# Side-chain requirements of a minibinder for a Sphingomonas adhesin head domain

The target was a putative auto-transporter adhesin head GIN domain-containing protein from Sphingomonas, with the sequence: MRQFLAAAATAASLLGLSACSEGRAESAGPDVSRSWQVGSFTGLEVSGPYDVKVVTGKAVSVAANGPQRLLDETDVVVEDGKLHIRPKKKNWLGAMSRWSSNGPSTFTVTVPSLTEAGIAGSGNMQIDQITGDSFKGGVAGSGDLRVGRMAVQQLDLDIAGSGRIVAAGEARRAKYGIAGSGDLDASGLRTVDAEAEIAGSGDIKAFATGTAKASIAGSGDIAITGGARCTSSKNGSGDIRCS

The starting design was a minibinder of 73 residues, with the sequence: MTIDELEKLILKYLKKLQELEFEKIEEFMESSSKPGFGWSKEKKIALKQHKVEQKAIKTQEELEKAIAAEAAQ

The site lay mainly across the target's strands and adjoining loops, where small residues such as Gly118, Ala120, Gly138, Ala140, Ala160 and Ala179 were accompanied by the charged Glu45, Lys82, Arg86 and Asp158. The binder met this surface with two helices joined by a loop. Its first helix presented Phe22, Lys24, Ile25, Phe28 and Met29, and its second presented Trp39, Lys43, Ala46, Leu47 and His50.

All structures were computed, and every change in binding reflects a prediction about the modelled interface, not a measurement. Each variant was made from the running best, initially the starting design, and compared with it.

## The helical faces over the target's alanines and glycines

Changing the binder's Ala46 to Ile was predicted to weaken binding greatly. In the second helix, the alanine's methyl group had rested against the target's Ala160 and Ala179, whereas the variant could not be placed reliably on the target. Contact between alanines implies a close approach of the backbones, which probably left too little room for a branched side chain.

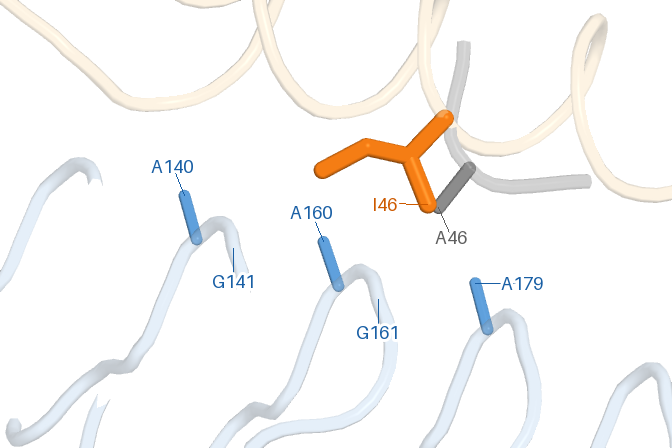
Ala46 to Ile, with the old side chain in gray, the new one in orange and target residues, including Ala160 and Ala179, in blue. In every panel, a dashed line is a polar contact in that particular model; only those that persist from model to model count as bonds in the text.

Substituting Ala46 to Met together with His50 to Tyr made predicted binding much weaker. His50, one turn beyond Ala46, had lain against the target's loop residues Gly200 and Ser201, and no dependable arrangement emerged for the new pair. Crowding at position 46 would fit both isoleucine and the more flexible methionine, although the tyrosine may also have contributed.

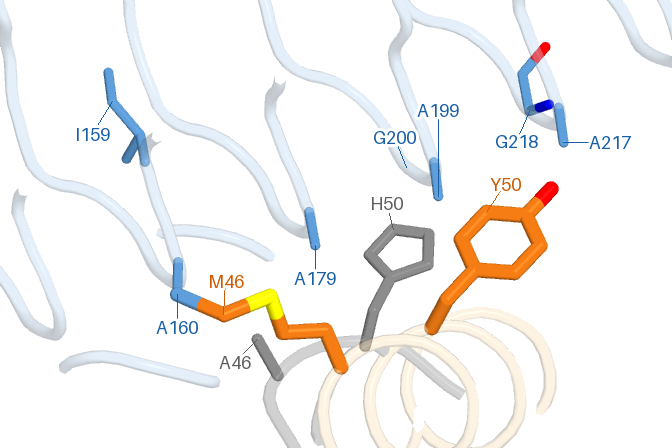
Ala46 to Met and His50 to Tyr, near the target's Ala160, Ala179, Ala199 and Gly200.

The Trp39 to Lys variant looked, in prediction, like a worse binder than the running best. At the start of the second helix, the tryptophan had covered the target's Gly118, Gly138, Val139 and Ala140; with lysine, the binder's position was uncertain. Glycines leave the backbone exposed to a broad, flat ring, and a slender charged chain was presumably a poor replacement.

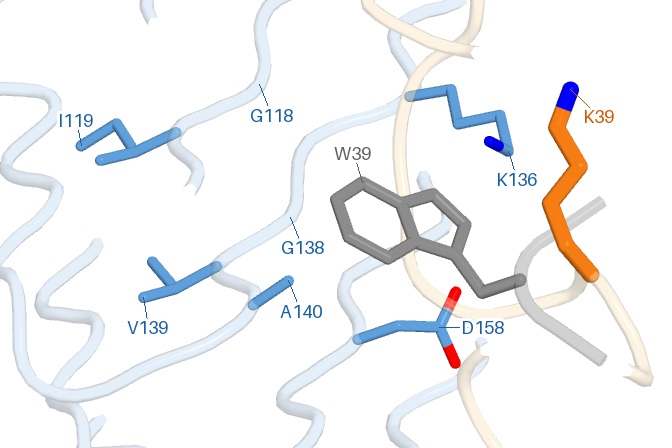
Trp39 to Lys, overlaid on the earlier design's pose, with the target's Gly118, Gly138, Val139 and Ala140.

The paired substitutions Phe28 to Met and Leu47 to Phe weakened modelled binding. From the first helix, Phe28 had spanned the target's Glu45, Gly118, Ile119, Ala120 and Ala140, while Leu47 in the second had met the target's Ala199. The variant gave no trustworthy complex, and the cost could have come from removing one ring, adding the other, or both.

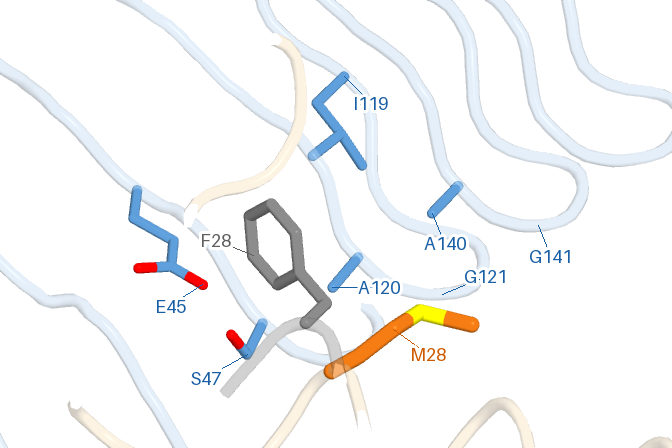
Phe28 to Met, beside the target's Glu45, Ile119, Ala120 and Ala140.

## The margins of the interface

Changing Gln18 to Tyr and Lys34 to Tyr made computed binding weaker. Gln18 in the first helix had only grazed the target's Ser18, as Lys34 in the loop had the target's Lys82. Such marginal contacts did not explain the loss, and the tyrosines could not be located with confidence.

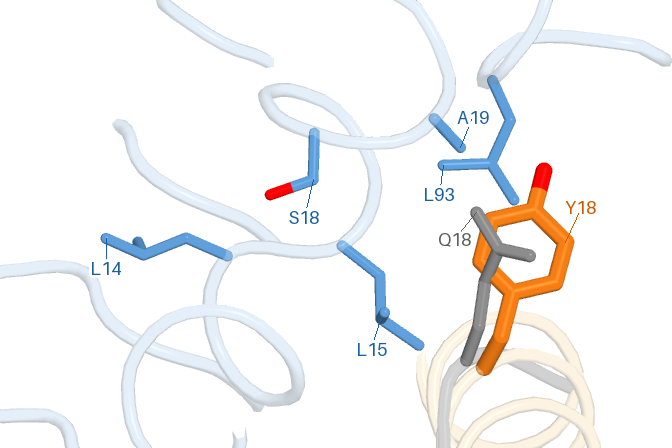
Gln18 to Tyr, near the target's Leu14, Leu15, Ser18 and Leu93.

With Glu21 to Asp, the design was predicted to be a worse binder than the running best. This first-helix glutamate had made only glancing contact with the target's Gly141 and Ser142, yet shortening it left the docking unresolved. Since the charge was preserved, the lower helix propensity of aspartate or its shorter reach may have been responsible.

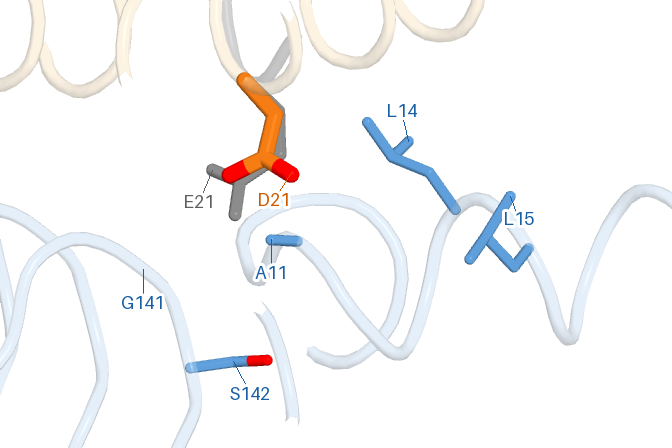
Glu21 to Asp, with target residues including Gly141 and Ser142.

## The surroundings of Asp158 and the target's amino terminus

Together, Lys43 to His and Gln49 to Val, both in the second helix, sharply weakened predicted binding. Lys43 had lain against the target's Asp158 and Ala179 and formed a salt bridge with the aspartate, whereas Gln49 had no consistent partner. The variant had no well-defined placement. Histidine is shorter than lysine and mostly uncharged, so loss of the salt bridge was the likelier cause, though the pair did not isolate it.

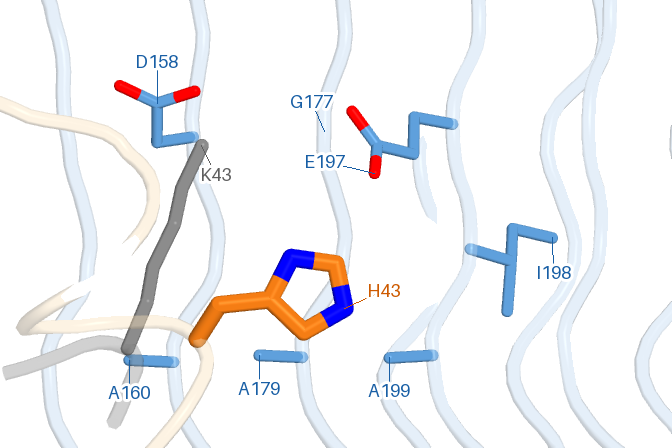
Lys43 to His, near the target's Asp158, Ala160 and Ala179.

Combining Trp39 to Tyr with Ile67 to Glu made modelled binding far weaker. Tyrosine offered a smaller ring to the target's patch around Gly118 and Gly138, and glutamate replaced a hydrophobic residue, late in the second helix, that had touched the target's Arg2. With no reliable complex to inspect, the loss could not be divided between them.

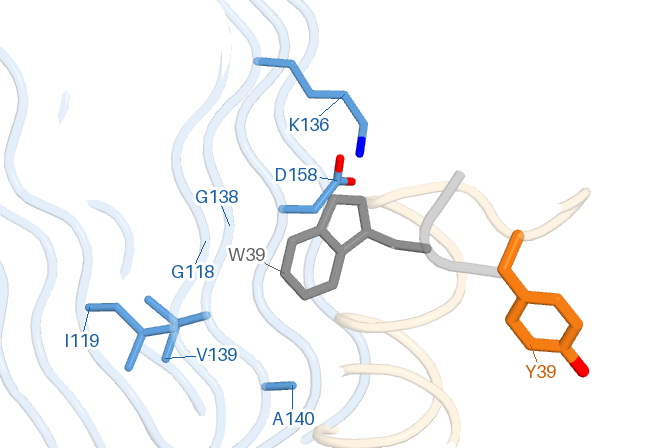
Trp39 to Tyr, superimposed on the earlier design's pose, with the target's Gly118, Gly138, Ala140 and Asp158.

The Ile10 to Tyr variant appeared in the predictions to bind neither better nor worse than the running best. In the first helix, the isoleucine had scarcely reached the target's Leu5, and the larger tyrosine settled against it. Elsewhere, the backbone hydrogen bond from the binder's Ser32 to the target's Lys82 disappeared. The gain and loss may have cancelled, and the substitution was not kept.

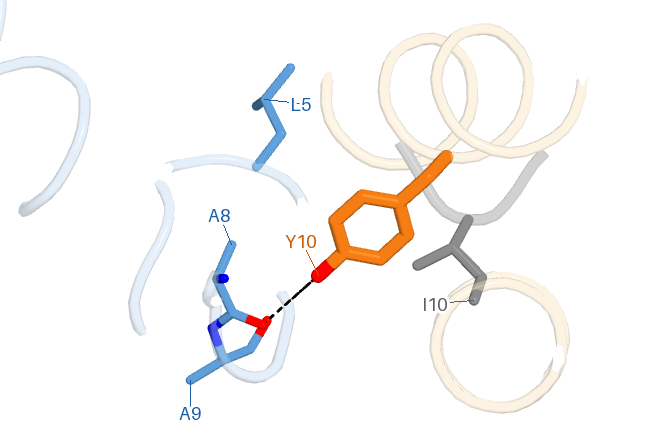
Ile10 to Tyr, alongside the target's Leu5, Ala8 and Ala9.

On its own, Lys43 to Ile was predicted to weaken binding severely. Isoleucine supplied hydrocarbon surface but no charge to pair with the target's Asp158, and the binder no longer took up a convincing position. This single substitution showed that position 43 mattered in itself, probably through both the reach and the charge of lysine.

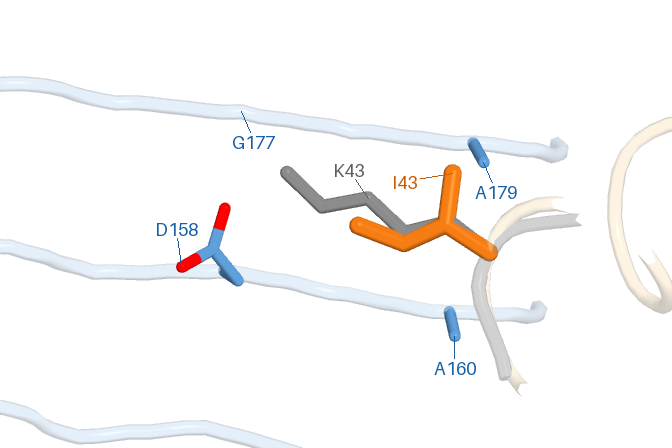
Lys43 to Ile, laid onto the earlier design's pose, with the target's Asp158, Ala160, Gly177 and Ala179.

## The aromatic residues of the first helix

Substituting Phe28 to Ile made predicted binding weaker. The ring had lain across the target's strand from Gly118 to Ala120, and no secure contacts could be assigned to its replacement. Isoleucine and the earlier methionine are both hydrophobic, which suggested that this shallow surface called for a flat aromatic shape as well as nonpolar character.

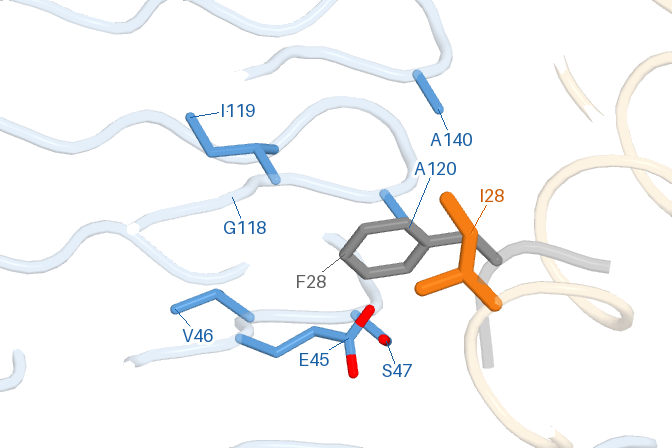
Phe28 to Ile, with the target's Glu45, Gly118, Ile119, Ala120 and Ala140.

The variant carrying Glu21 to Met and Phe22 to Ile was modelled as a far worse binder than the running best. Phe22 had leaned on the target's Leu93, while Glu21 had only skimmed the target's Gly141 and Ser142. The new complex was poorly defined. Losing the ring, losing the charge or placing a beta-branched residue in the helix could each have contributed.

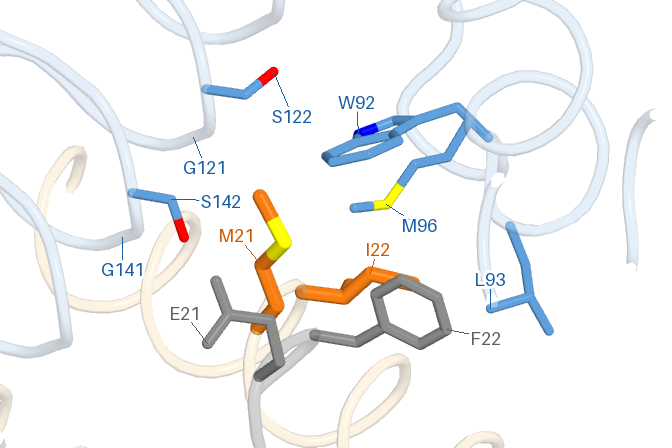
Glu21 to Met and Phe22 to Ile, near the target's Trp92, Leu93, Gly141 and Ser142.

## The connecting loop and its flanking helical turns

Changing Glu30 to Asp and Glu42 to Pro improved predicted binding, and both were carried forward in a new running best. Glu30, late in the first helix, had lacked a steady partner, but Asp30 formed a salt bridge with the target's Lys90. Pro42, like the glutamate before it, only brushed the target's Ala140 and Ala160, while the binder's Lys43 gained contact with Ala160. The new ion pair may have helped, as may a proline-induced adjustment early in the second helix; neither substitution was tested alone.

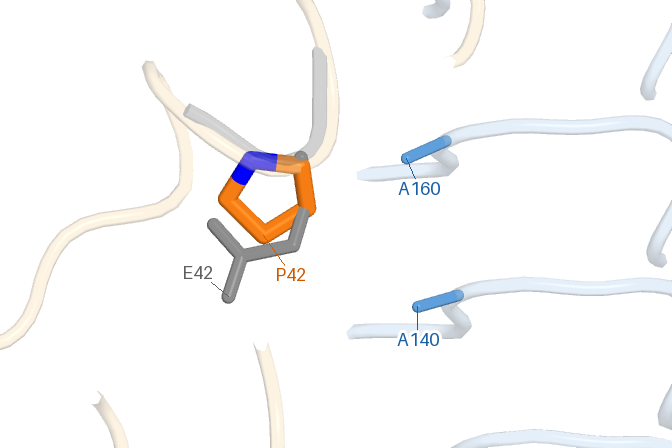
Glu42 to Pro, beside the target's Ala140 and Ala160.

On this background, Trp39 to Tyr made computed binding weaker. The tryptophan had contacted the target's Gly138, Val139, Ala140 and Asp158. Tyrosine kept Gly138 and Asp158 and added a hydrogen bond to the Gly138 backbone, but gave up the other two. The binder's Ile25 also lost contact with the target's Ala120, and its His50 lost a hydrogen bond to the target's Ser181. The new polar bond apparently could not compensate for reduced coverage, and tryptophan was retained.

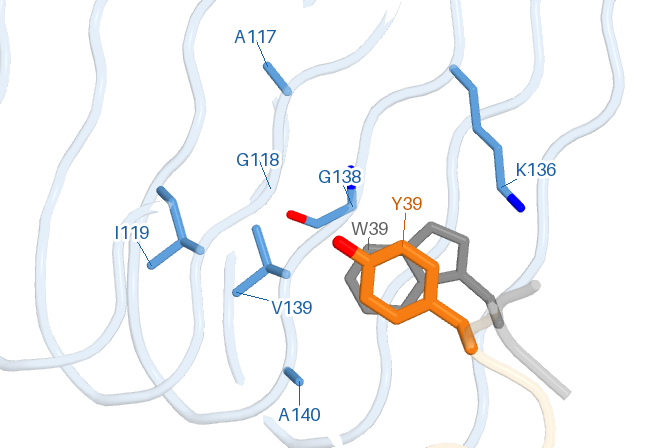
Trp39 to Tyr, with the target's Gly118, Gly138, Val139 and Ala140.

The Gly38 to Thr variant looked like a far better predicted binder than the running best, and replaced it. This loop glycine had lightly touched the target's Lys136, and threonine made no persistent target contact, so direct interactions did not explain the gain. One possibility is that threonine, with less backbone freedom, steadied the loop immediately before the binder's Trp39.

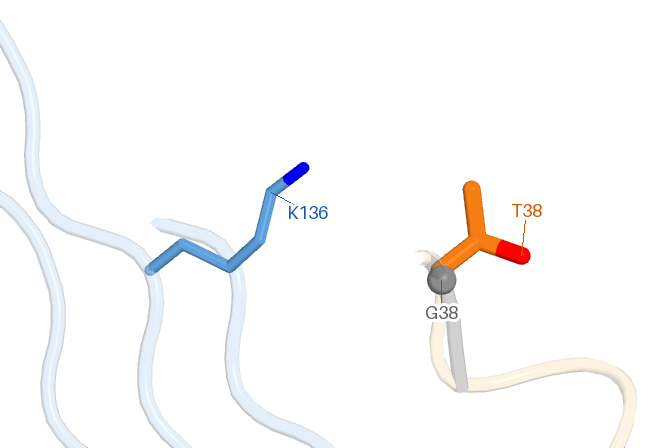
Gly38 to Thr, near the target's Lys136.

Introducing Glu26 to Asp with Lys43 to Leu greatly weakened modelled binding, and neither was kept. Glu26 in the first helix had been at the fringe of the target's Lys90, whereas Lys43 had lain along the target's Ala160 and Ala179 and paired with Asp158. No credible binding arrangement remained. Loss of that salt bridge would agree with the histidine and isoleucine results, although a cost from Asp26 could not be excluded.

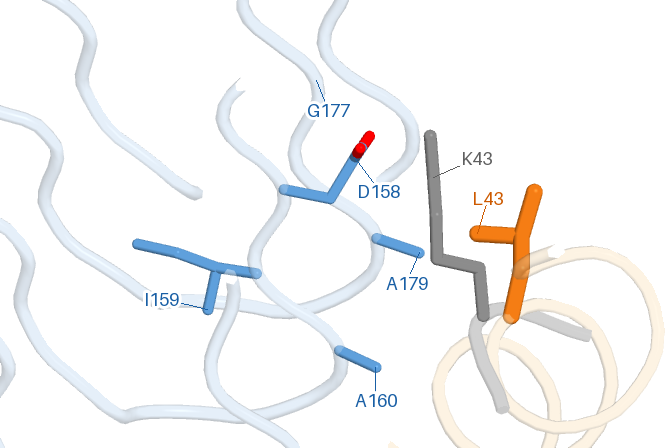
Lys43 to Leu, overlaid on the earlier design's pose, with the target's Asp158, Ala160 and Ala179.

## The interface as a whole

The best design carried Glu30 to Asp, Gly38 to Thr and Glu42 to Pro, and was predicted to bind far better than the starting design, with a confidently modelled interface.

Its sequence was: MTIDELEKLILKYLKKLQELEFEKIEEFMDSSSKPGFTWSKPKKIALKQHKVEQKAIKTQEELEKAIAAEAAQ

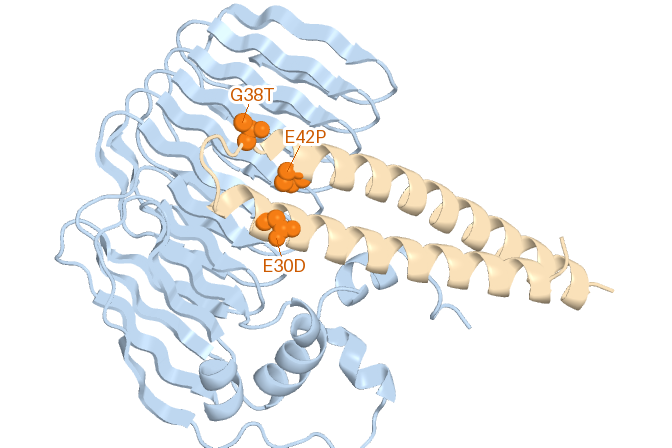
The whole final complex, with the target in pale blue, the binder in pale orange and side chains differing from the start as orange spheres.

The predictions favored broad aromatic side chains over the target's glycine- and alanine-rich strands, namely the binder's Phe28 and Trp39, and a long, positively charged Lys43 opposite the target's Asp158. They also favored a small residue at binder position 46, where alanine fitted against the target's Ala160 and Ala179. The binder's Phe22, Lys24, Ile25, Met29, Ser32, Leu47, His50 and Gln60 completed the interface, but their individual preferences were not established.

The predicted gains came from in and around the connecting loop, with Thr38 alone and Asp30 and Pro42 as a pair, while the central residues stayed unchanged. The changes to avoid, on these predictions, were added bulk at position 46, smaller or nonaromatic side chains at 28 and 39, an uncharged residue at 43, and even the conservative shortening of Glu21 to Asp.